# Fitting a minibinder to a Fictibacillus post-transcriptional regulator

A phenylalanine stands out on the helical surface of this target, a post-transcriptional regulator from Fictibacillus, with a pair of glutamates about a turn away. A 94-residue minibinder lays its strands across this site.

Target sequence: MNATSFEELQDQVEPALKSKTEEFHFLGYESVTSEEIWDCVIQKAQKKKVEVRLHVLVGLILNLSLTDFMNWLTLEAYKRDVK

Starting binder: SDEEKDKGVIFFFTARLNPKGTEFLIRILLIREDEVTLLGTWFLPKKPSGESREETLEQMKDAIRKAIKKYGGSDKLKDFAEKKAEDLLDKILN

This is the structural model for those sequences.
């Protein structure tokens, strides 16, 4: 409980990120990376203004649905193209 | 909430059904103050044999027991987490 930003917790949540990545691969999306999942999760955490706490982030990672993640990827691609 | 104050240990349980609808991926993660640990991963058919269900539950309980021994936690937390494992299997299998 000493972190002041979500990025300070990235190494600590790595096992959860790896687990979620393997889950999405299990669901048929083998090109998904832990970095993409992390980027999605911290954007969601910032938008929801959740506490910067380890167990809060683990919950967000493990509860992230494939549908929400794929929608996020699509929106991120559009943001890059519109620039 | 599942807060046991003597050790600050939290268990997370997940289960996901594959795209064909035939098999669950089950995981247990442990959160301590500064560390996340994957305790185990199990694959369980959606319509398991009684032996397959019980073997999976026994392995989940064993992983919980070993984690409590290794990282600390009360017998109350152990019993609670083992009950959550059983409830999870009952929920996903109907």
């Amino acid at each position: 409980m000493n972190a002041t930003s979500f990025e300070e917790l990235q190494d600590q949540v790595e096992p959860a990120l790896k687990s979620k990545t393997e889950e999405f691969h299990f669901l048929g999306y083998e090109s998904v990376t832990s970095e993409e999942i992390w980027d999605c999760v911290i954007q969601k955490a910032q938008k929801k203004k959740v506490e910067v706490r380890l167990h809060v982030l683990v919950g967000l990672i493990l509860n992230l649905s494939l549908t929400d993640f794929m929608n996020w990827l699509t929106l991120e691609a559009y943001k890059r193209d519109v620039k | 909430s599942d807060e046991e104050k003597d050790k600050g240990v939290i268990f997370f349980f997940t289960a996901r059904l594959n795209p064909k609808g035939t098999e669950f991926l089950i995981r247990i993660l442990l959160i301590r103050e500064d560390e996340v640990t994957l305790l185990g991963t199990w694959f369980l058919p959606k319509k398991p044999s009684g032996e397959s269900r019980e073997e999976t539950l026994e392995q989940m309980k064993d992983a919980i027991r070993k984690a409590i021994k290794k990282y600390g936690g009360s017998d109350k937390l152990k019993d609670f987490a083992e009950k959550k494992a059983e409830d999870l299997l009952d929920k996903i299998l109907n």

Nothing here is measured in a lab: every structure and outcome is a computer prediction. Each variant is made from and compared with the baseline, the best design so far.

## 1. R16T

Q: So if I introduce R16T, does predicted binding go down?

A: No, it goes up sharply. On the binder's first strand, R16 forms a salt bridge with target E23 and a hydrogen bond to the target's L62 backbone, but sits near the positive target K20. Threonine instead hydrogen-bonds to target E23 and also nestles against target F26 and L27. Less repulsion and new packing probably outweigh the losses, which include binder F12's contact with target V58. R16T joins the baseline.

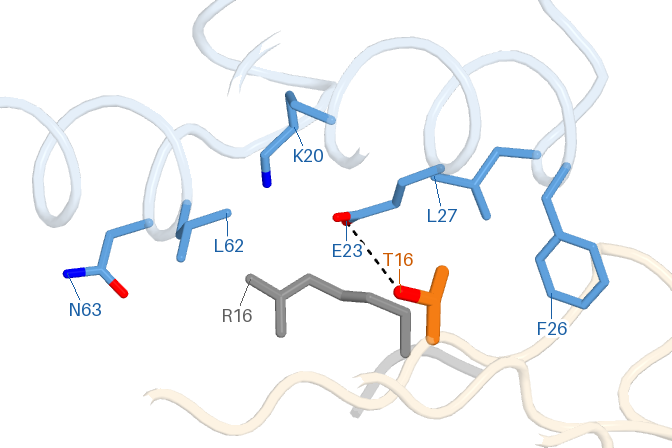
R16T near target K20, E23, F26 and L27, with the old side chain gray, the new one orange and target residues blue. Dashes in these pictures mark polar contacts in a single prediction; the description keeps to bonds found in a majority of the models.

## 2. F12V

Q: Could you let me know whether F12V is likely to hurt the interaction?

A: Yes, it is predicted to hurt. The first-strand ring covers target G59 and L62, whereas valine reaches only L62. Glycine leaves room on a helix surface that a large side chain probably fills better.

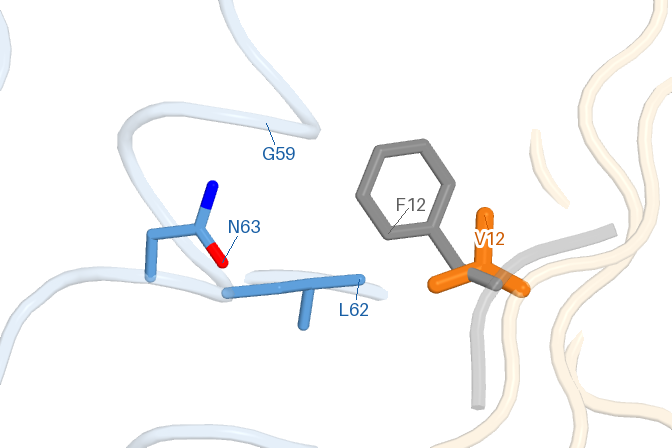
F12V beside target G59, L62 and N63.

## 3. R27L

Q: Hey, R27L: good idea or bad idea for binding?

A: Bad idea; predicted binding plunges. From the second strand, R27 hydrogen-bonds to the side chain and backbone of target S19 and forms a salt bridge with target E22. Leucine can make none of these bonds, which may be why no reliable complex emerges.

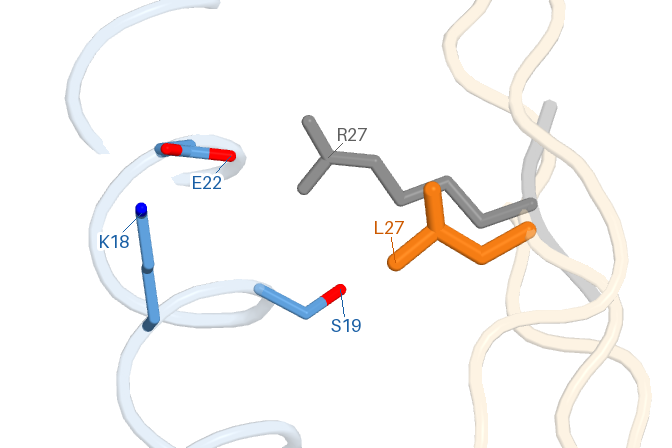
R27L overlaid on the baseline pose, near target K18, S19 and E22.

## 4. R27V

Q: If I introduce R27V, does binding go down?

A: Yes, it is predicted to drop steeply, and the binder's placement becomes uncertain. Valine generally suits strands, but that apparently cannot replace arginine's polar bonds to target S19 and E22.

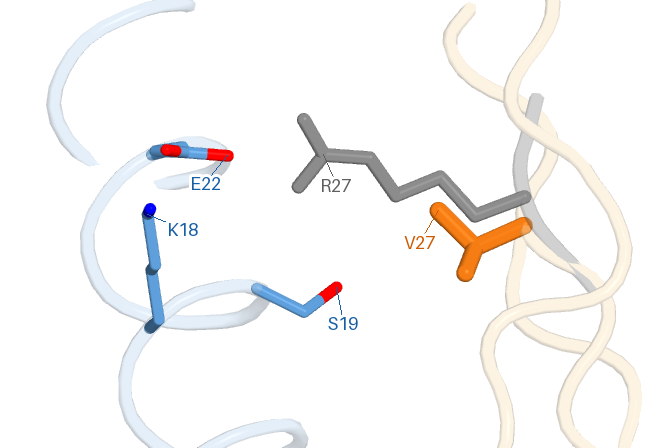
R27V overlaid on the baseline pose, beside target K18, S19 and E22.

## 5. T16Y

Q: Could you tell me whether T16Y is likely to hurt the interaction?

A: Yes, the predicted damage is severe, with no dependable bound arrangement. Threonine fits against target E23, F26 and L27. Tyrosine also has a hydroxyl, but its rigid ring may not fit where a small threonine or flexible arginine can.

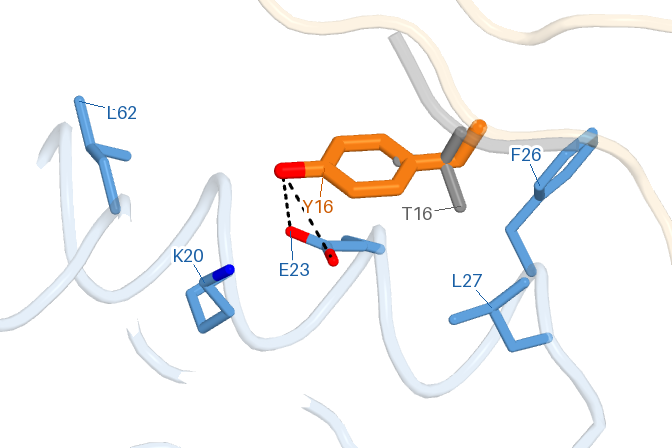
T16Y among target K20, E23, F26, L27 and L62.

## 6. E23R

Q: E23R on the binder: good idea or bad idea?

A: Neither, really. Predicted binding holds steady. Either side chain only grazes target F26 from the second strand, so charge seems to matter little here. Binder F12 regains target V58, but the baseline stays as it is.

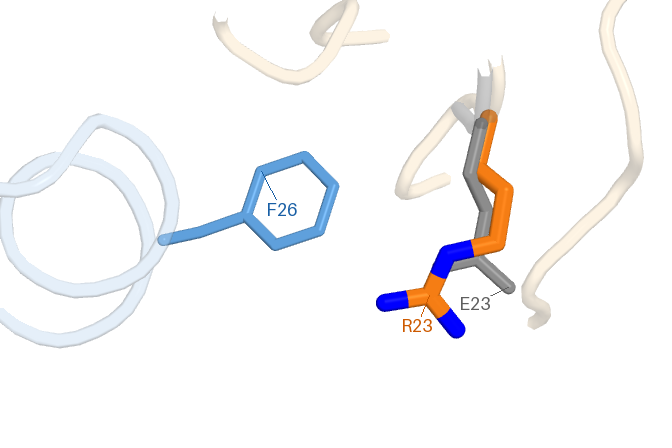
Binder change E23R beside target F26.

## 7. R27K

Q: So if I introduce R27K, does binding go down?

A: Yes, it drops in the prediction. Lysine keeps the hydrogen bonds to target S19 and the salt bridge to target E22, but loses arginine's close packing against both. Binder T16 also loses its hydrogen bond to target E23. Arginine's broad, flat tip seems to offer more than charge.

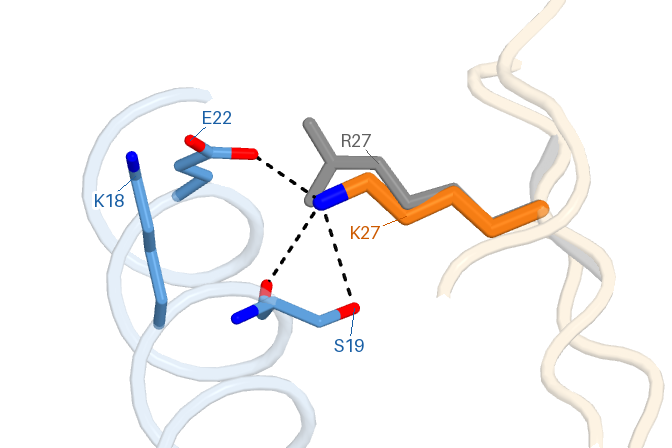
R27K facing target K18, S19 and E22.

## 8. R27N

Q: If it isn't too much trouble, is R27N likely to hurt the interaction?

A: Yes, it is expected to. The shorter, neutral asparagine still hydrogen-bonds to the side chain of target S19, but loses that residue's backbone and target E22. Keeping a polar link may explain why it suffers less than leucine or valine.

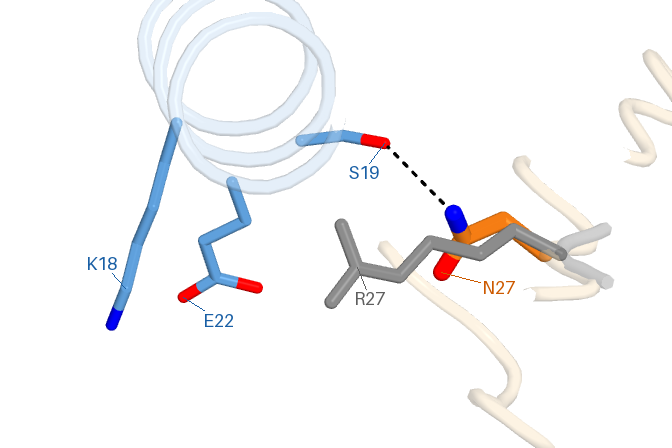
R27N with target K18, S19 and E22.

## 9. F43Y

Q: Hey, F43Y: good or bad for binding?

A: Neither; computed binding is about the same. Both rings rest on target F26 from the third strand, and the added hydroxyl finds no target partner. The baseline keeps F43.

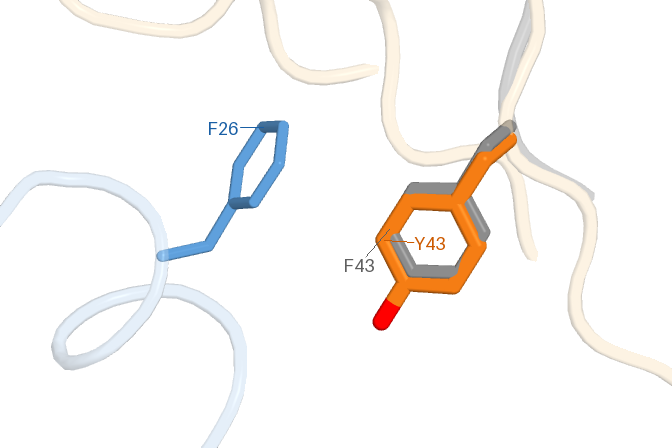
F43Y next to target F26.

## 10. L25W

Q: If I put in L25W, does predicted binding go down?

A: Yes, it drops. This second-strand leucine rests on target F26, and tryptophan spreads onto target E22 and E23 too. Binder R27 gains a salt bridge to target E23 but loses its packing on S19 and E22, while binder T16 loses its hydrogen bond. The bulky ring probably disturbs well-placed neighbors.

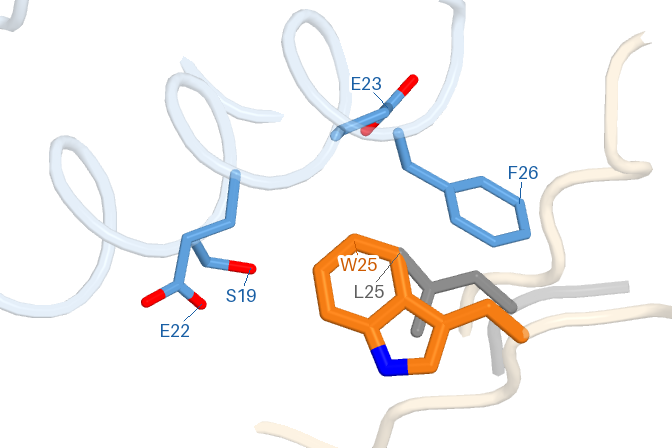
L25W beside target S19, E22, E23 and F26.

## 11. L17I and N18V

Q: Could you let me know whether L17I with N18V is likely to hurt?

A: Yes, the predicted loss is large. First-strand position 17 gives up its light touch on target F26 and L27. Loop position 18 leaves target F26 and merely brushes L27. Binder T16 also loses target F26, and R27's salt bridge moves from target E22 to E23. These beta-branched side chains, which fork next to the backbone, may reshape the strand's end, but neither can be blamed alone.

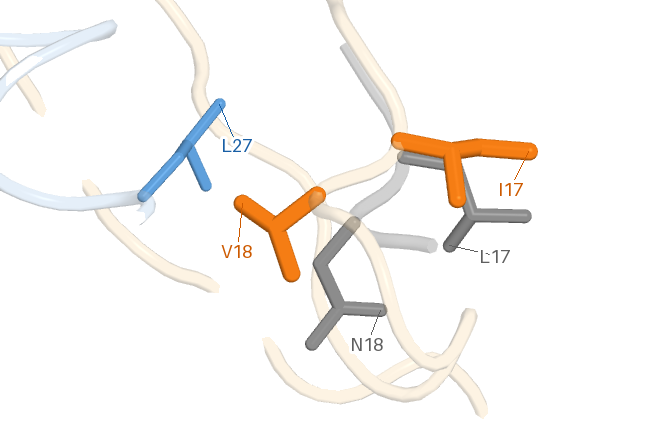
L17I and N18V near target L27, with the old binder overlaid on the new pose.

## 12. I10N

Q: I10N: good idea or bad idea for binding?

A: Neither, really; modelled binding holds steady. First-strand isoleucine leans on target H55, while asparagine hardly reaches it, suggesting that this contact contributes little. I10 stays.

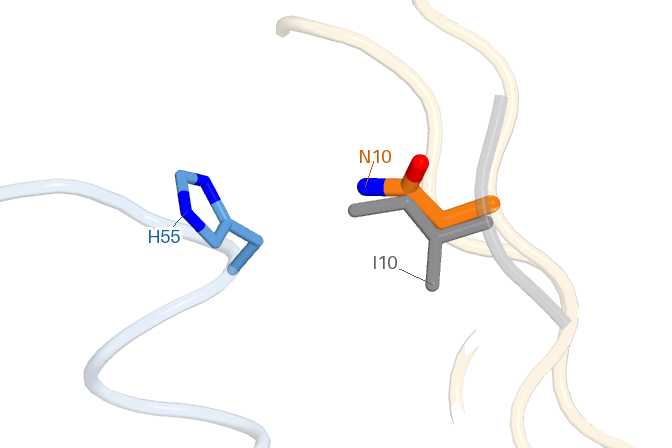
I10N beside target H55.

## 13. L29V

Q: So if I introduce L29V, does binding go down?

A: Yes, predicted binding falls sharply, and the binder has no trustworthy placement. On the second strand, leucine spans target A16 and L62. Valine is also hydrophobic, but is probably too short to bridge them.

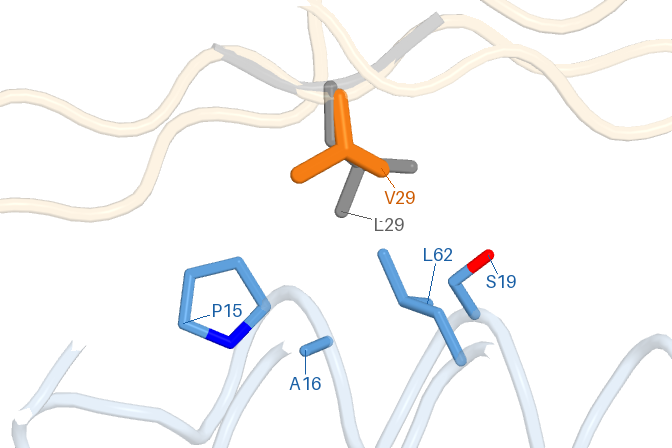
L29V among target P15, A16, S19 and L62.

## 14. L25I

Q: Would you tell me whether L25I is likely to hurt the interaction?

A: Yes, it is predicted to hurt badly. Isoleucine matches leucine's size but branches earlier, which may spoil the fit against target F26. The modelled complex is too uncertain for contacts to explain so large a loss.

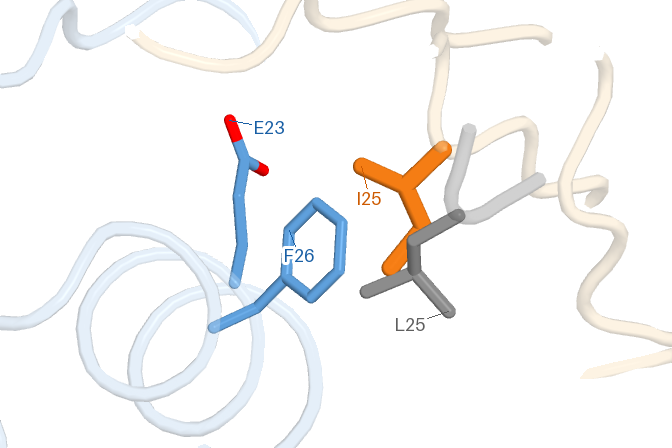
L25I near target E23 and F26.

## 15. L29F

Q: Hey, L29F: good idea or bad idea?

A: Good idea, predicted affinity rises. The ring keeps target L62 and trades target A16 for S19. Binder V36 shifts from target L54 to V58, and R27 loses its hydrogen bond to the side chain of target S19. Fuller packing between the helices would explain both this gain and valine's loss. L29F enters the baseline.

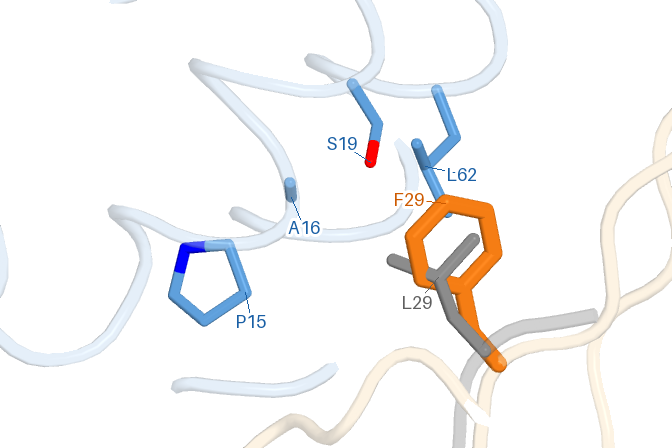
L29F among target P15, A16, S19 and L62.

## 16. I31V and F80E

Q: If I introduce I31V and F80E, does predicted binding go down?

A: No, it goes up. Second-strand V31 keeps isoleucine's contacts with target H55 and V58 and adds L54. Binder F12, T14 and V36 pick up target V58, L62 and L54, respectively. Position 80, in the binder's second helix, has no lasting target contact before or after. The sheet may settle more snugly, though the credit cannot be divided. Both changes carry forward.

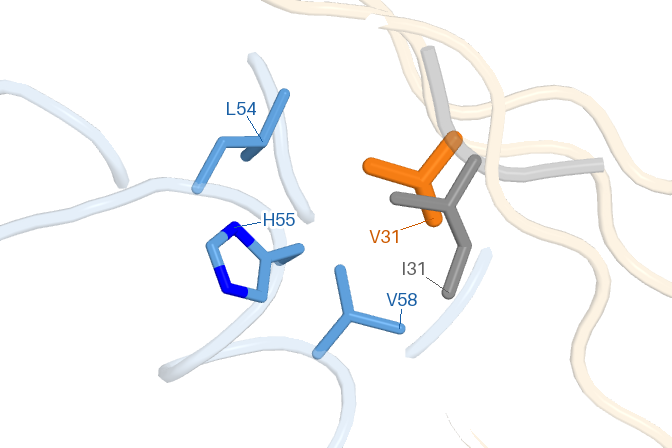
I31V against target L54, H55 and V58.

## 17. L17F and V31R

Q: Could you say whether L17F with V31R is likely to hurt?

A: Yes, the predicted harm is large, and no convincing complex forms. V31R puts a long, charged side chain at the mostly nonpolar patch of target L54, H55 and V58. L17F enlarges a residue that only skims target F26 and L27. Either or both could be responsible.

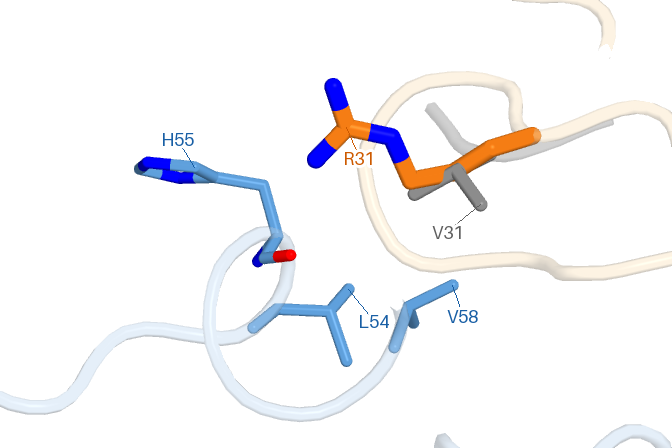
V31R beside target L54, H55 and V58.

## 18. D34S

Q: Hey, D34S: good or bad for binding?

A: Neither; predicted binding stays level. Aspartate and serine alike just brush target Q12 and L54 from a loop, so the negative charge appears dispensable. The baseline keeps D34.

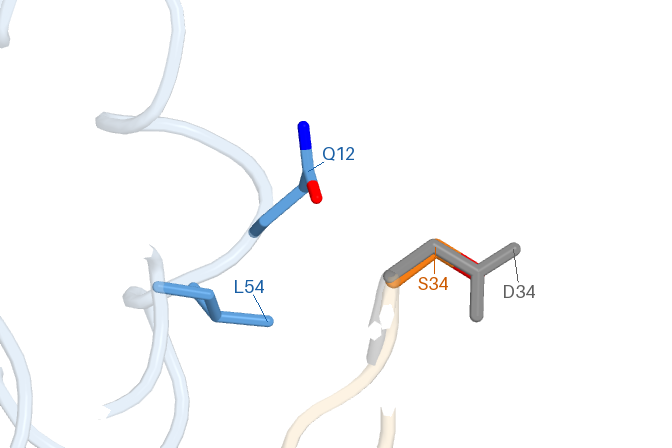
D34S near target Q12 and L54.

## 19. D34R and E35D

Q: So if I introduce D34R and E35D, does binding go down?

A: No, it is predicted to hold steady. Reversing the loop's charge and shortening its third-strand neighbor leaves both only glancing off target Q12 and L54, probably too peripheral to matter. Neither change is kept.

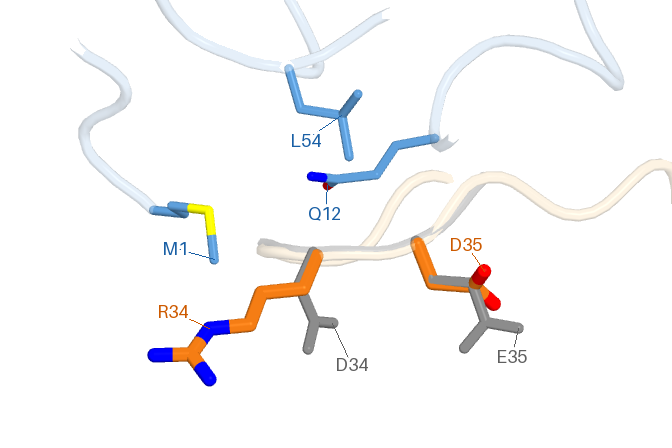
D34R and E35D near target M1, Q12 and L54.

## What this target wants

The best design overall carries R16T, L29F, I31V and F80E. It is predicted to bind far better than the start, with a confidently modelled interface.

Final binder: SDEEKDKGVIFFFTATLNPKGTEFLIRIFLVREDEVTLLGTWFLPKKPSGESREETLEQMKDAIRKAIKKYGGSDKLKDEAEKKAEDLLDKILN

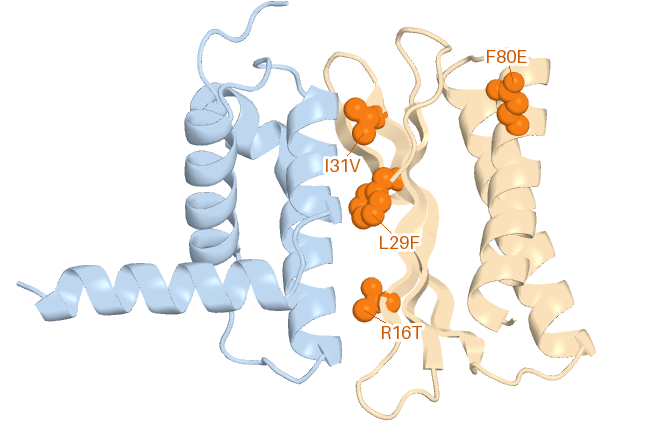
The final complex, with the target pale blue, the binder pale orange and side chains that differ from the start as orange spheres.

The predictions favor a sheet that combines hydrophobic packing with well-placed polar bonds. Binder position 27 does best with arginine, which engages target S19 and E22. Position 16 prefers a compact threonine against target E23, F26 and L27. Phenylalanines at 12 and 29 cover the area around target L62, while valines at 31 and 36 meet target L54 and V58, although V31's benefit is seen only alongside F80E. Binder L25, N18 and an aromatic ring at 43 surround target F26.

The predictions disfavor leucine or valine at 27, arginine or tyrosine at 16, valine at 12 or 29, and isoleucine or tryptophan at 25. They also argue against the pairs L17I with N18V and L17F with V31R. Binder positions 10, 23, 34 and 35 tolerate the changes tried, with no predicted gain.